# Sequence edits in an antibody Fv against a sigma factor region 4 domain protein

Target, an RNA polymerase sigma factor 70 region 4 type 2 domain-containing protein from Alphaproteobacteria: MLSALNEFNVRPTDTFKITGSGGVVSIHKTKKDGRVESLRVRANGSFQQATRFDPSQISIIERRELEVGMYASGLSQAEIADLLGISQATVSLDLRKAKKR

Starting Fv: VH: EVQLQESGPSLVKPSQTLSLTCSVTGDSITRNYWSWIRKFPGNKLEYMGYIDDDGDTYYHPSLKSRISITRDTSKNQHYLQLSSVTTEDTATYYCANTKKGYWGEGTLVTVSA VL: DIVLTQSPATLSVTPGDSVSLSCRASQSISLFLHWYQQKSHESPRLLIKYALAQMSGIPSRFSGSGSGTDFTLSINSVETEDFGMYFCQQSKSKSLTFGGGTKLEIK

Here is the predicted structure of the unmutated complex.
């Protein structure tokens, strides 16, 4: 917990979302340039998971393929949105467009 | 609960066709992609191909001349046929749905004279 | 085919150690990288999908990171049940490929 939390520095230009459920706190920080930094911490500090993802390094076609695969694997649209740093509405739209076949 | 079970002969002679069945319970084979994967001695895994929800197939190019994947939706089964086998085809064969992470128990097939 | 190179080939540790397993792709595969565990006489068990997403029922000590060509599976505080083989697999191409594996063994 401590090392990951110490590196989680929210700047005035960042947007962020904090959620809590089942004793887990999730923090998603979106940088001004669109990069996503995420931290998941169990409230008692027994678990930490930190990820970084830059959505600008993938094409829209690749993003939709990822979303289709993640959704088929059982991830919720909200979880997909958080991992990819995009809105749930964007995930919903992308999935609708991919269901054309 | 989805379960996959491979069945077929454990010993095949060189030049014969290896035929395996994957029986699926707990899900319909018309809803997902279903794959065959084999593990060689020495722990090397090789993806062989799949059959999709529409019945269309994909085969790895290295196997394309020898492989056939088919299905029988009424039995909820899909099948692997691998022709002209050699001792290098000795492996544990798995059926799987890699998108969902479902794997059968695997079946060892030995190709020997 | 996209080649996945796993390192180290063998990792000897004591229960309680934290470890990182590496998988490198011969070309960018975005997030299309998945991690499996396979213990002796068992089928592969899917741990992580799309580099980052932990599968339901997988202990929280397993986590994935990376994108593009460099990927890591981390195990925070290895337990005795974690010893076995670990494989990465890519799905960027229809020609799915697996890495050569990392054996996690007791020191």
């Amino acid at each position: 917990m401590l090392s990951a939390l110490n590196e989680f520095n929210v700047r005035p230009t960042d947007t962020f979302k904090i959620t809590g459920s089942g004793g887990v706190v999730s923090i998603h920080k979106t940088k001004k340039d669109g990069r996503v930094e995420s931290l998941r911490v169990r409230a008692n500090g027994s678990f930490q998971q930190a990820t970084r993802f830059d959505p600008s390094q993938i094409s829209i076609i690749e993003r939709r393929e990822l979303e289709v695969g993640m959704y088929a694997s059982g991830l919720s649209q909200a979880e997909i949105a958080d991992l990819l740093g995009i809105s749930q509405a964007t995930v919903s739209l992308d999935l609708r467009k991919a269901k054309k076949r | 609960e989805v379960q996959l079970q491979e069945s077929g002969p454990s010993l095949v002679k060189p030049s014969q066709t290896l035929s395996l069945t994957c029986s699926v319970t707990g899900d319909s084979i018309t809803r997902n992609y279903w794959s065959w994967i084999r593990k060689f001695p020495g722990n090397k895994l090789e993806y062989m191909g799949y059959i999709d929800d529409d019945g269309d197939t994909y085969y790895h190019p290295s196997l394309k001349s020898r492989i056939s994947i088919t299905r029988d939706t009424s039995k909820n089964q899909h099948y692997l046929q691998l022709s002209s086998v050699t001792t290098e085809d000795t492996a544990t064969y798995y059926c799987a749905n890699t998108k969902k992470g479902y794997w059968g128990e695997g079946t060892l097939v030995t190709v020997s004279a | 085919d996209i080649v996945l190179t796993q390192s180290p080939a063998t990792l000897s540790v004591t229960p309680g150690d934290s470890v990182s397993l590496s998988c490198r792709a011969s070309q960018s595969i975005s997030l299309f990288l998945h991690w499996y565990q396979q213990k002796s006489h068992e089928s592969p068990r899917l741990l992580i999908k799309y580099a980052l997403a932990q599968m339901s029922g997988i202990p929280s000590r397993f986590s994935g990171s990376g994108s593009g060509t460099d990927f890591t599976l981390s195990i925070n505080s290895v337990e005795t049940e974690d010893f076995g083989m670990y494989f990465c697999q890519q799905s960027k191409s229809k020609s799915l490929t697996f890495g050569g594996g990392t054996k996690l063994e007791i020191k």

The target site comprises strand residues (including Arg40 and Phe47 to Phe53), helical residues (including Leu66, Met70, Ser73 and Leu83) and nearby loops. Binder residues are marked HC (heavy chain) or LC (light chain), with sequential numbering along each chain. All structures and binding outcomes here are computed, not measured.

Each trial edits the best design so far, called the parent sequence. Initially this is the starting Fv, which cannot be placed reliably on the target.

Trial 1. LC Leu31Thr and LC Tyr50Met alter CDR-L1 and CDR-L2, where the original residues have no assignable contacts. The variant's predicted affinity sinks below that of the parent sequence, and the edits are dropped. Its position on the target is also uncertain, so contacts cannot explain the decline.

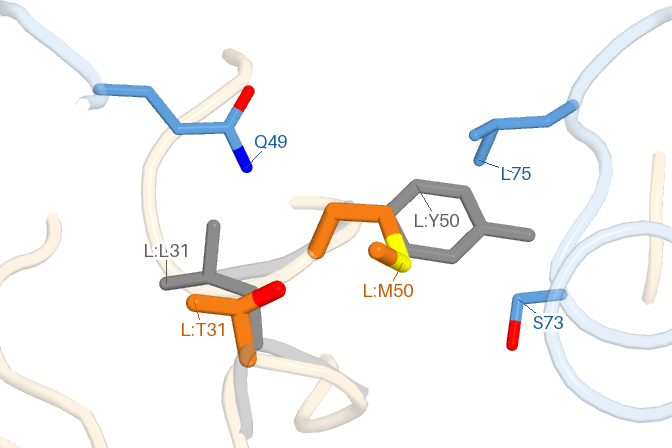
LC Tyr50Met and Leu31Thr near target Gln49, Ser73 and Leu75, with the parent laid onto the variant's pose (old side chains gray, new ones orange, target residues blue). Each close-up shows one of several predicted models, with close polar atoms joined by dashes; some don't hold up in repeat predictions, and the text doesn't count them.

Trial 2. HC Asp56Arg, LC Phe32Tyr and LC Leu52Met likewise replace residues without defined partners. Under these edits, the modelled interaction is disfavoured, and the parent sequence stands. No dependable binding mode emerges to suggest a reason.

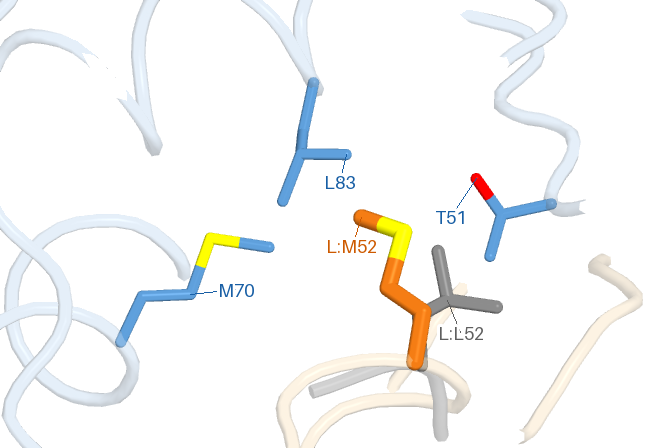
LC Leu52Met with target Thr51, Met70 and Leu83.

Trial 3. LC Ser30Asn is paired with LC Leu52Met, again with no earlier contacts to compare. Once both are in the sequence, predicted affinity is higher, and they are carried forward. The Fv now adopts a defined position. LC Asn30 rests on target Phe53, while LC Met52 lies against target Thr51, Leu75 and Leu83 and forms a backbone hydrogen bond to Gln49. Flexible methionine plausibly suits this largely nonpolar patch, although trial 2 shows that it does not guarantee a gain.

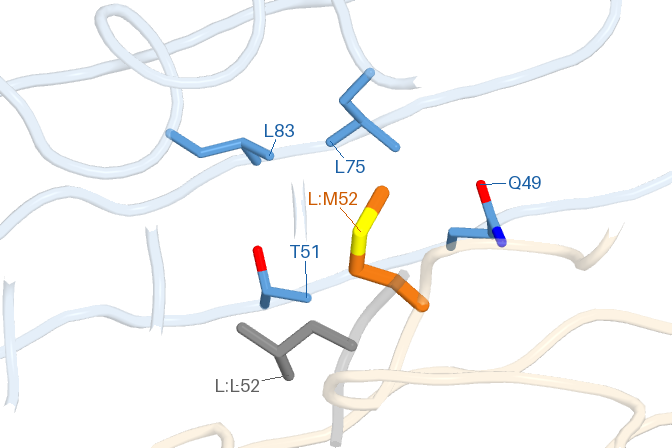
LC Leu52Met with target Gln49, Thr51, Leu75 and Leu83.

Trial 4. HC Asn32Asp, HC Lys99Arg and LC Ser28His change residues that make no consistent contact. The variant is predicted to associate more readily than the parent sequence and replaces it. LC His28 now meets target Gln57, whereas neither HC residue engages. The longer reach of the imidazole side chain may explain the gain, but the edit is not tested alone.

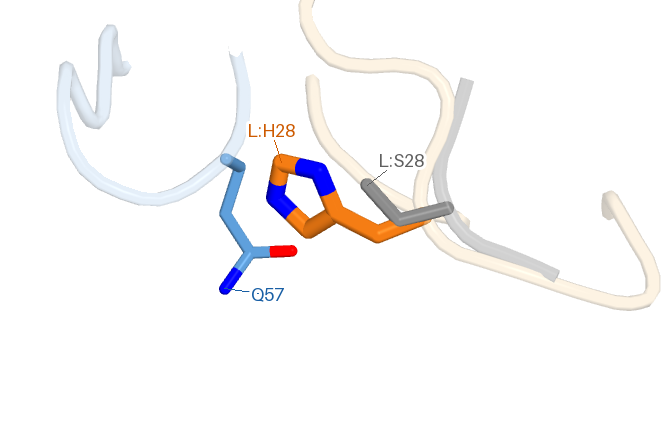
LC Ser28His with target Gln57.

Trial 5. HC Tyr33Val replaces a residue with no steady partner, and LC Leu31Tyr one that lies against target Thr51. Computed affinity falls far below that of the parent sequence, and neither edit is kept. The complex no longer has a reliable geometry. Tyrosine may be too bulky at LC position 31, though losing the HC aromatic ring could also disturb the Fv.

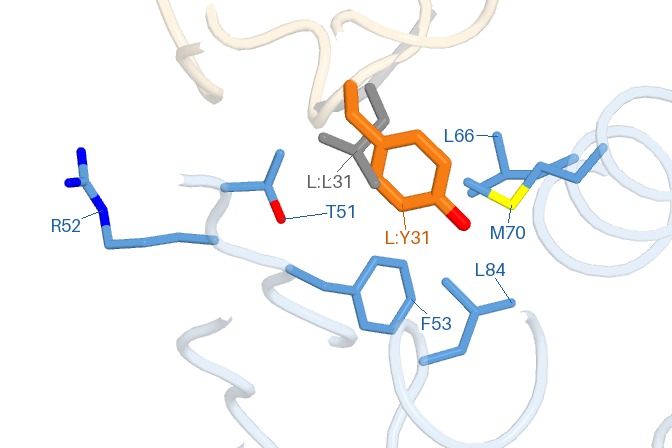
LC Leu31Tyr laid onto the parent's pose, near target Thr51, Phe53, Leu66 and Met70.

Trial 6. LC Leu31Ile alters the same neighbour of target Thr51, and LC Phe32Thr removes a ring that contacts target Ile58, Glu62 and Leu66. Interaction is predicted to be disfavoured, so the parent sequence is retained. LC Ile31 only grazes target Arg52 and Met70, LC Thr32 only grazes target Leu66, and LC Met52 loses target Leu75. Elsewhere, HC Arg99 gains contact with target Ala72 and Ser73, and LC Tyr50 hydrogen-bonds to the target Met70 backbone. Looser CDR-L1 packing appears to outweigh these additions.

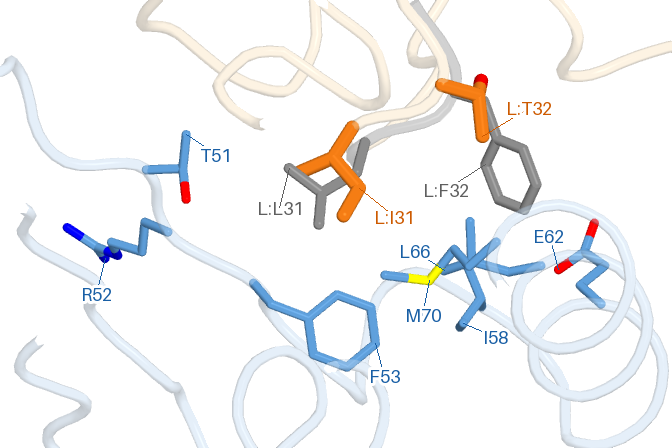
LC Leu31Ile and Phe32Thr with target Thr51, Arg52, Ile58, Glu62, Leu66 and Met70.

Trial 7. LC Phe32Gln again removes the ring beside target Ile58, Glu62 and Leu66, while LC Ala51Val enlarges a residue with no stable contact. With these edits, expected affinity is higher, and both are kept. LC Gln32 retains target Leu66, and LC Val51 takes up target Thr51 as LC Leu31 shifts to target Phe53. HC Arg99 and LC Lys49 engage target Ser73, although LC Met52 loses target Leu75 and LC Ser67 its hydrogen bond to target Arg52. Valine may fill space against the strand, while glutamine may preserve reach that threonine lacks.

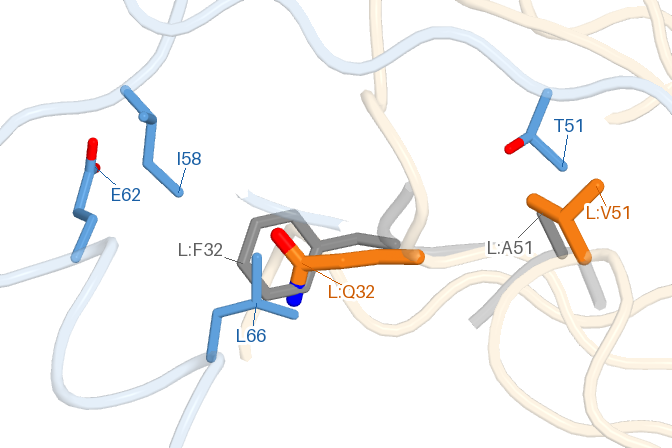
LC Phe32Gln and Ala51Val with target Thr51, Ile58, Glu62 and Leu66.

Trial 8. The edits are LC Leu31Ile, Ala53Thr and Gln54Ser. Beforehand, the leucine touches target Phe53 and Met70, the alanine touches target Leu75, and the glutamine has no regular partner. The variant is modelled to associate more readily and becomes the parent sequence. LC Ile31 keeps target Phe53, LC Thr53 keeps target Leu75, and LC Ser54 stays free. LC Tyr50 adds target Leu75, and LC Met52 adds target Ser38 and Ala50, suggesting that CDR-L2 sits more snugly. Given trial 6, isoleucine may simply be tolerated in this setting.

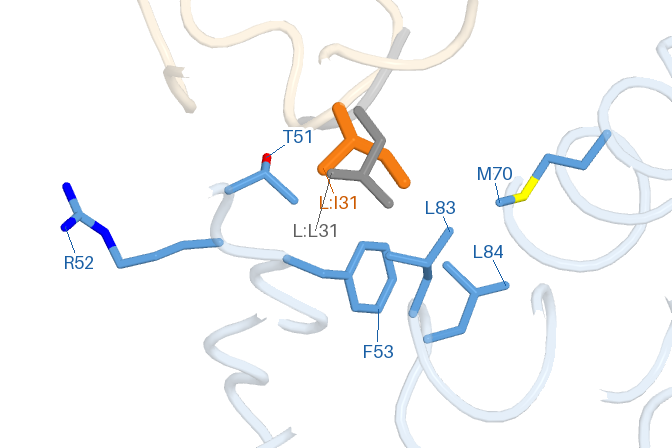
LC Leu31Ile with target Thr51, Phe53, Met70, Leu83 and Leu84.

Trial 9. LC Asn30Gln lengthens a residue that lies on target Phe53 and Asp54 and hydrogen-bonds to the Asp54 backbone. LC Lys49Met removes a framework charge beside target Ser73. Predicted affinity drops far below that of the parent sequence, and the pair is discarded. No credible placement remains. An extra methylene could misalign the amide, but loss of the lysine amine may matter as well.

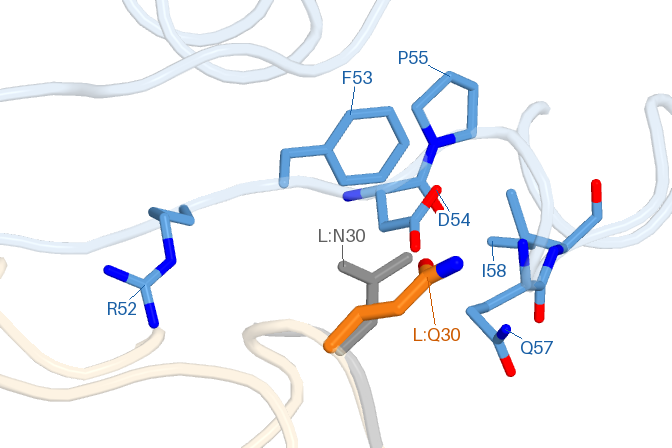
LC Asn30Gln laid onto the parent's pose, near target Phe53, Asp54 and Gln57.

Trial 10. HC Arg99Ser shortens a residue that touches target Ala72 and makes a backbone hydrogen bond to Ser73. LC Tyr50Trp enlarges a ring set among target Leu66, Gly69, Met70 and Leu75 and hydrogen-bonded to the Gly69 and Met70 backbone. The computed interaction is strongly disfavoured, and the edits are dropped. The binding mode becomes indeterminate. Tryptophan lacks the hydroxyl that probably anchors tyrosine to this helix, though its effect cannot be separated from the HC edit.

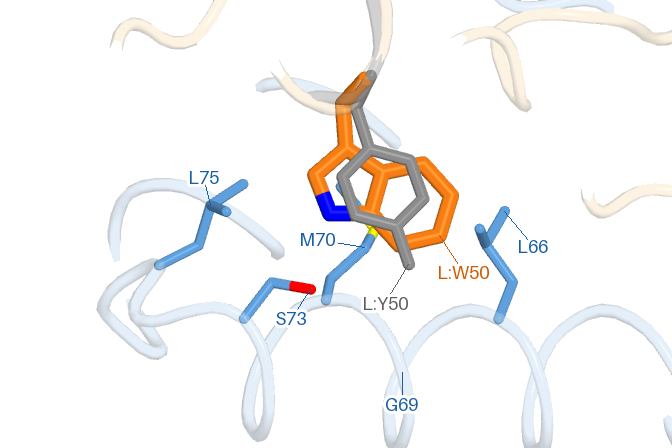
LC Tyr50Trp laid onto the parent's pose, near target Leu66, Gly69, Met70 and Leu75.

Trial 11. HC Asp54Ser changes a residue that brushes target Arg101. It accompanies LC Asn30Tyr, at the contact with target Phe53 and Asp54, and LC Lys49His, beside target Ser73. Once these are introduced, predicted affinity is much lower, and the parent sequence stands. The Fv has no settled orientation. As in trial 9, LC positions 30 and 49 change together, and rings may fit poorly at either.

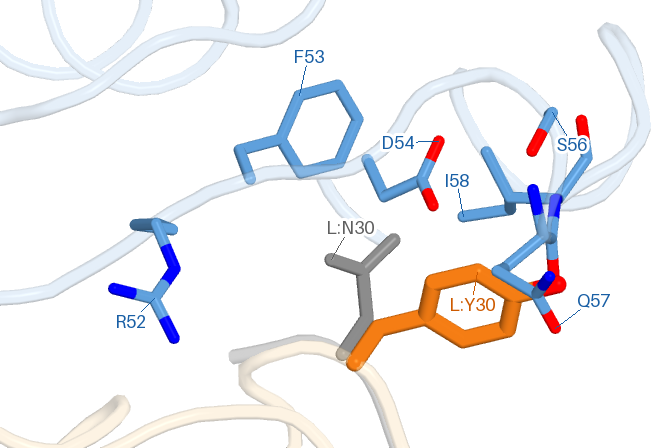
LC Asn30Tyr laid onto the parent's pose, near target Phe53, Asp54 and Gln57.

Trial 12. HC Asp54Glu extends the acid near target Arg101, and HC Arg99Tyr replaces the partner of target Ala72 and Ser73. The variant is expected to associate far less readily than the parent sequence and is set aside. It cannot be positioned with confidence. Together with trial 10, this hints that the helix edge suits a long, flexible side chain, although neither trial isolates HC position 99.

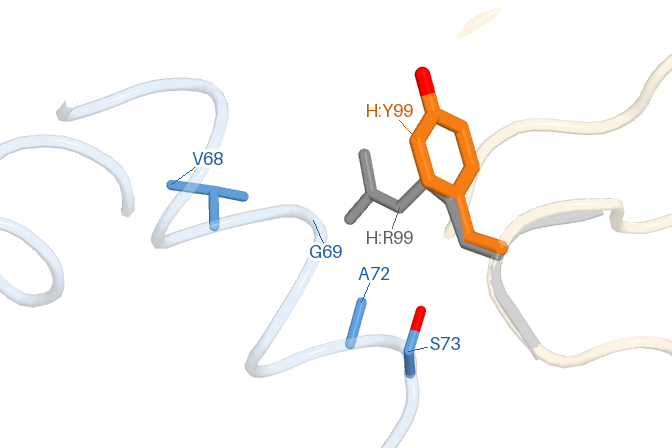
HC Arg99Tyr laid onto the parent's pose, near target Val68, Gly69, Ala72 and Ser73.

Trial 13. HC Asp54Thr and HC Asp56Asn remove acids, the first just touching target Arg101 and the second without a steady partner. LC Met55Ala trims a residue that skims target Ser73. Modelled affinity rises above that of the parent sequence, and all are carried forward. None of the new residues holds a contact. Instead, LC Lys49 gains target Leu75 and a hydrogen bond to the Ser73 backbone, LC Ser63 reaches target Phe47, and HC Arg99 loses its bond to target Ser73. The benefit seems indirect, perhaps through altered charge or a small repositioning.

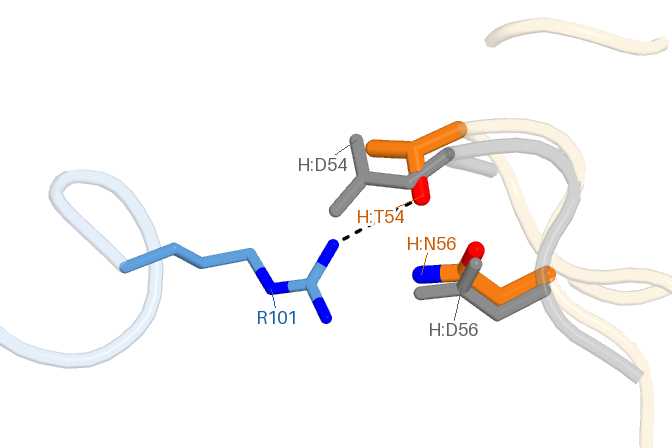
HC Asp54Thr and Asp56Asn with target Arg101.

Trial 14. HC Asp52Tyr, at a position without lasting contact, joins LC Asn30Glu and LC Met52Ser. The asparagine engages target Phe53 and Asp54, and the methionine spans target Arg40, Gln49, Ala50 and Thr51. Under these edits, predicted interaction is heavily disfavoured, and none is kept. No well-defined complex forms in the model. Glutamate may be repelled by target Asp54, and serine is probably too small to cover the strand surface.

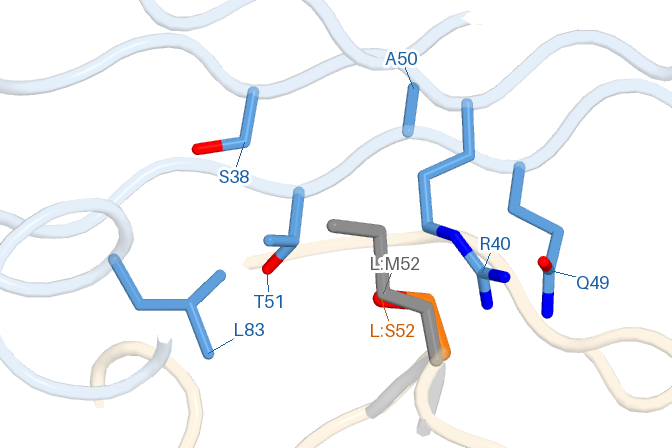
LC Met52Ser laid onto the parent's pose, near target Arg40, Gln49, Ala50 and Thr51.

Trial 15. HC Asp52Glu and HC Asp53Glu lengthen acids of which only the latter grazes target Arg101. LC Tyr50Arg replaces the ring that lies on target Leu66 and Met70 and bonds to the helix backbone. With these edits, computed affinity is much lower, leaving the parent sequence in place. The variant's contacts cannot be assigned reliably. A charged group in this nonpolar patch is a plausible cause, though the HC edits may contribute.

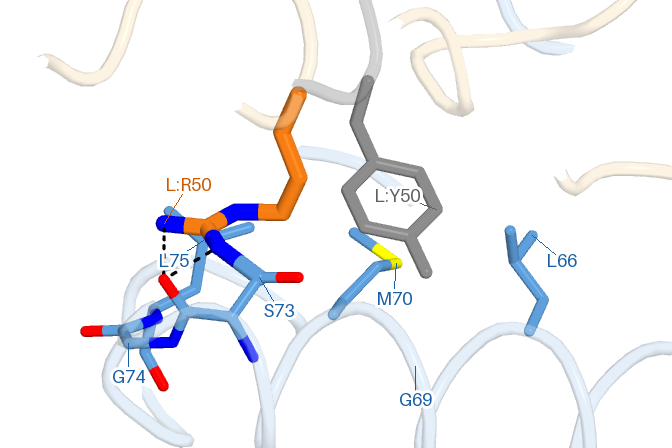
LC Tyr50Arg with target Leu66, Gly69, Met70 and Leu75.

Trial 16. HC Thr54Ile alters a residue with no regular contact. LC Asn30Tyr and LC Ile31Ser replace neighbours on target Phe53, the asparagine also bonding to target Asp54. The variant is predicted to associate far less readily than the parent sequence and is dropped. Its placement is unresolved, possibly because CDR-L1 loses both a hydrogen-bonding amide and hydrophobic bulk.

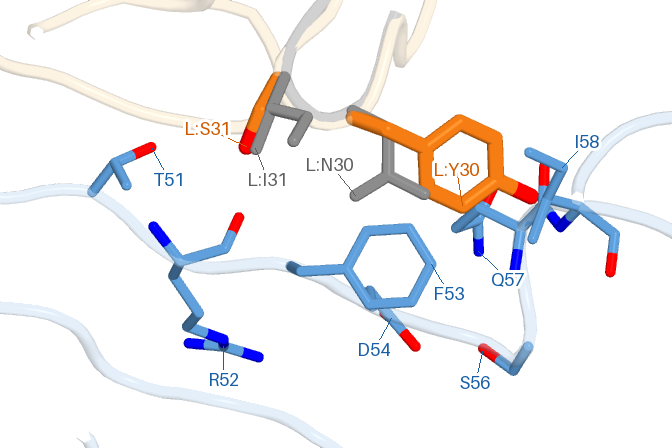
LC Asn30Tyr and Ile31Ser laid onto the parent's pose, near target Thr51, Phe53, Asp54 and Gln57.

Trial 17. HC Arg99Lys, LC His28Ser and LC Asn30Ser restore starting residues at the contacts with target Ala72, Gln57 and the Phe53–Asp54 pair, respectively. Predicted affinity sinks far below that of the parent sequence, which is retained. HC Lys99 still meets target Ala72, but LC Ser28 loses target Gln57, and LC Ser30 only brushes target Phe53, without the bond to Asp54. The shortened CDR-L1 side chains are therefore the likelier cause.

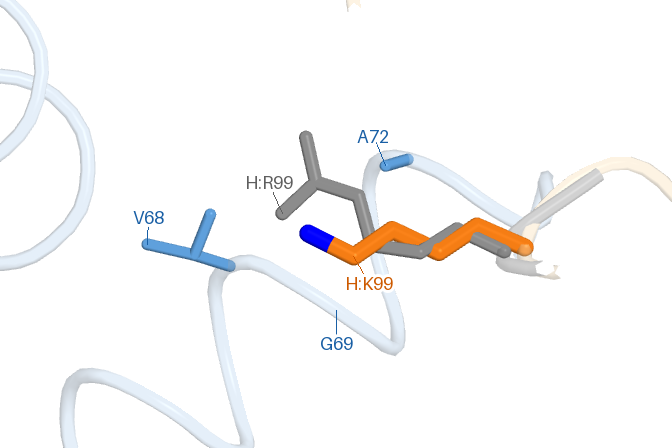
HC Arg99Lys with target Val68, Gly69 and Ala72.

The best design overall comes from trial 13 and combines the edits of trials 3, 4, 7, 8 and 13. It has a confidently modelled interface and is predicted to bind far better than the starting Fv.

Final Fv: VH: EVQLQESGPSLVKPSQTLSLTCSVTGDSITRDYWSWIRKFPGNKLEYMGYIDDTGNTYYHPSLKSRISITRDTSKNQHYLQLSSVTTEDTATYYCANTRKGYWGEGTLVTVSA VL: DIVLTQSPATLSVTPGDSVSLSCRASQHINIQLHWYQQKSHESPRLLIKYVMTSASGIPSRFSGSGSGTDFTLSINSVETEDFGMYFCQQSKSKSLTFGGGTKLEIK

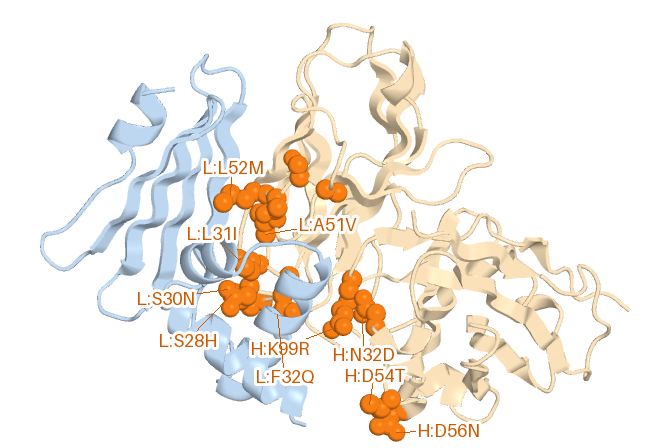
The final complex, with the target pale blue, the binder pale orange and side chains that differ from the start as orange spheres.

The predictions favour an interface carried mainly by the LC. In CDR-L1, they favour a compact amide, LC Asn30, against target Phe53 and the Asp54 backbone, with an aliphatic residue at LC position 31. LC His28 and Gln32 supply the reach to meet target Gln57 and Leu66. In CDR-L2, LC Tyr50 combines aromatic packing with hydrogen bonds to the helix backbone, nonpolar LC Val51 and Met52 cover the strand around target Thr51, and LC Thr53 meets target Leu75.

Support comes from LC Lys49 and Lys92, which bond to the backbone of target Ser73 and Gln57, and from small framework residues (LC Ser63, Ser65, Gly66, Ser67 and Asn76) along the target strand. The HC contributes the long side chain of Arg99 at target Ala72.

Because every trial combines edits, single-position preferences remain inferences. With that limit, the predictions favour keeping LC Asn30, Lys49 and Tyr50, and avoiding aromatic or small polar residues at LC position 31, serine at LC position 52, and serine or tyrosine at HC position 99.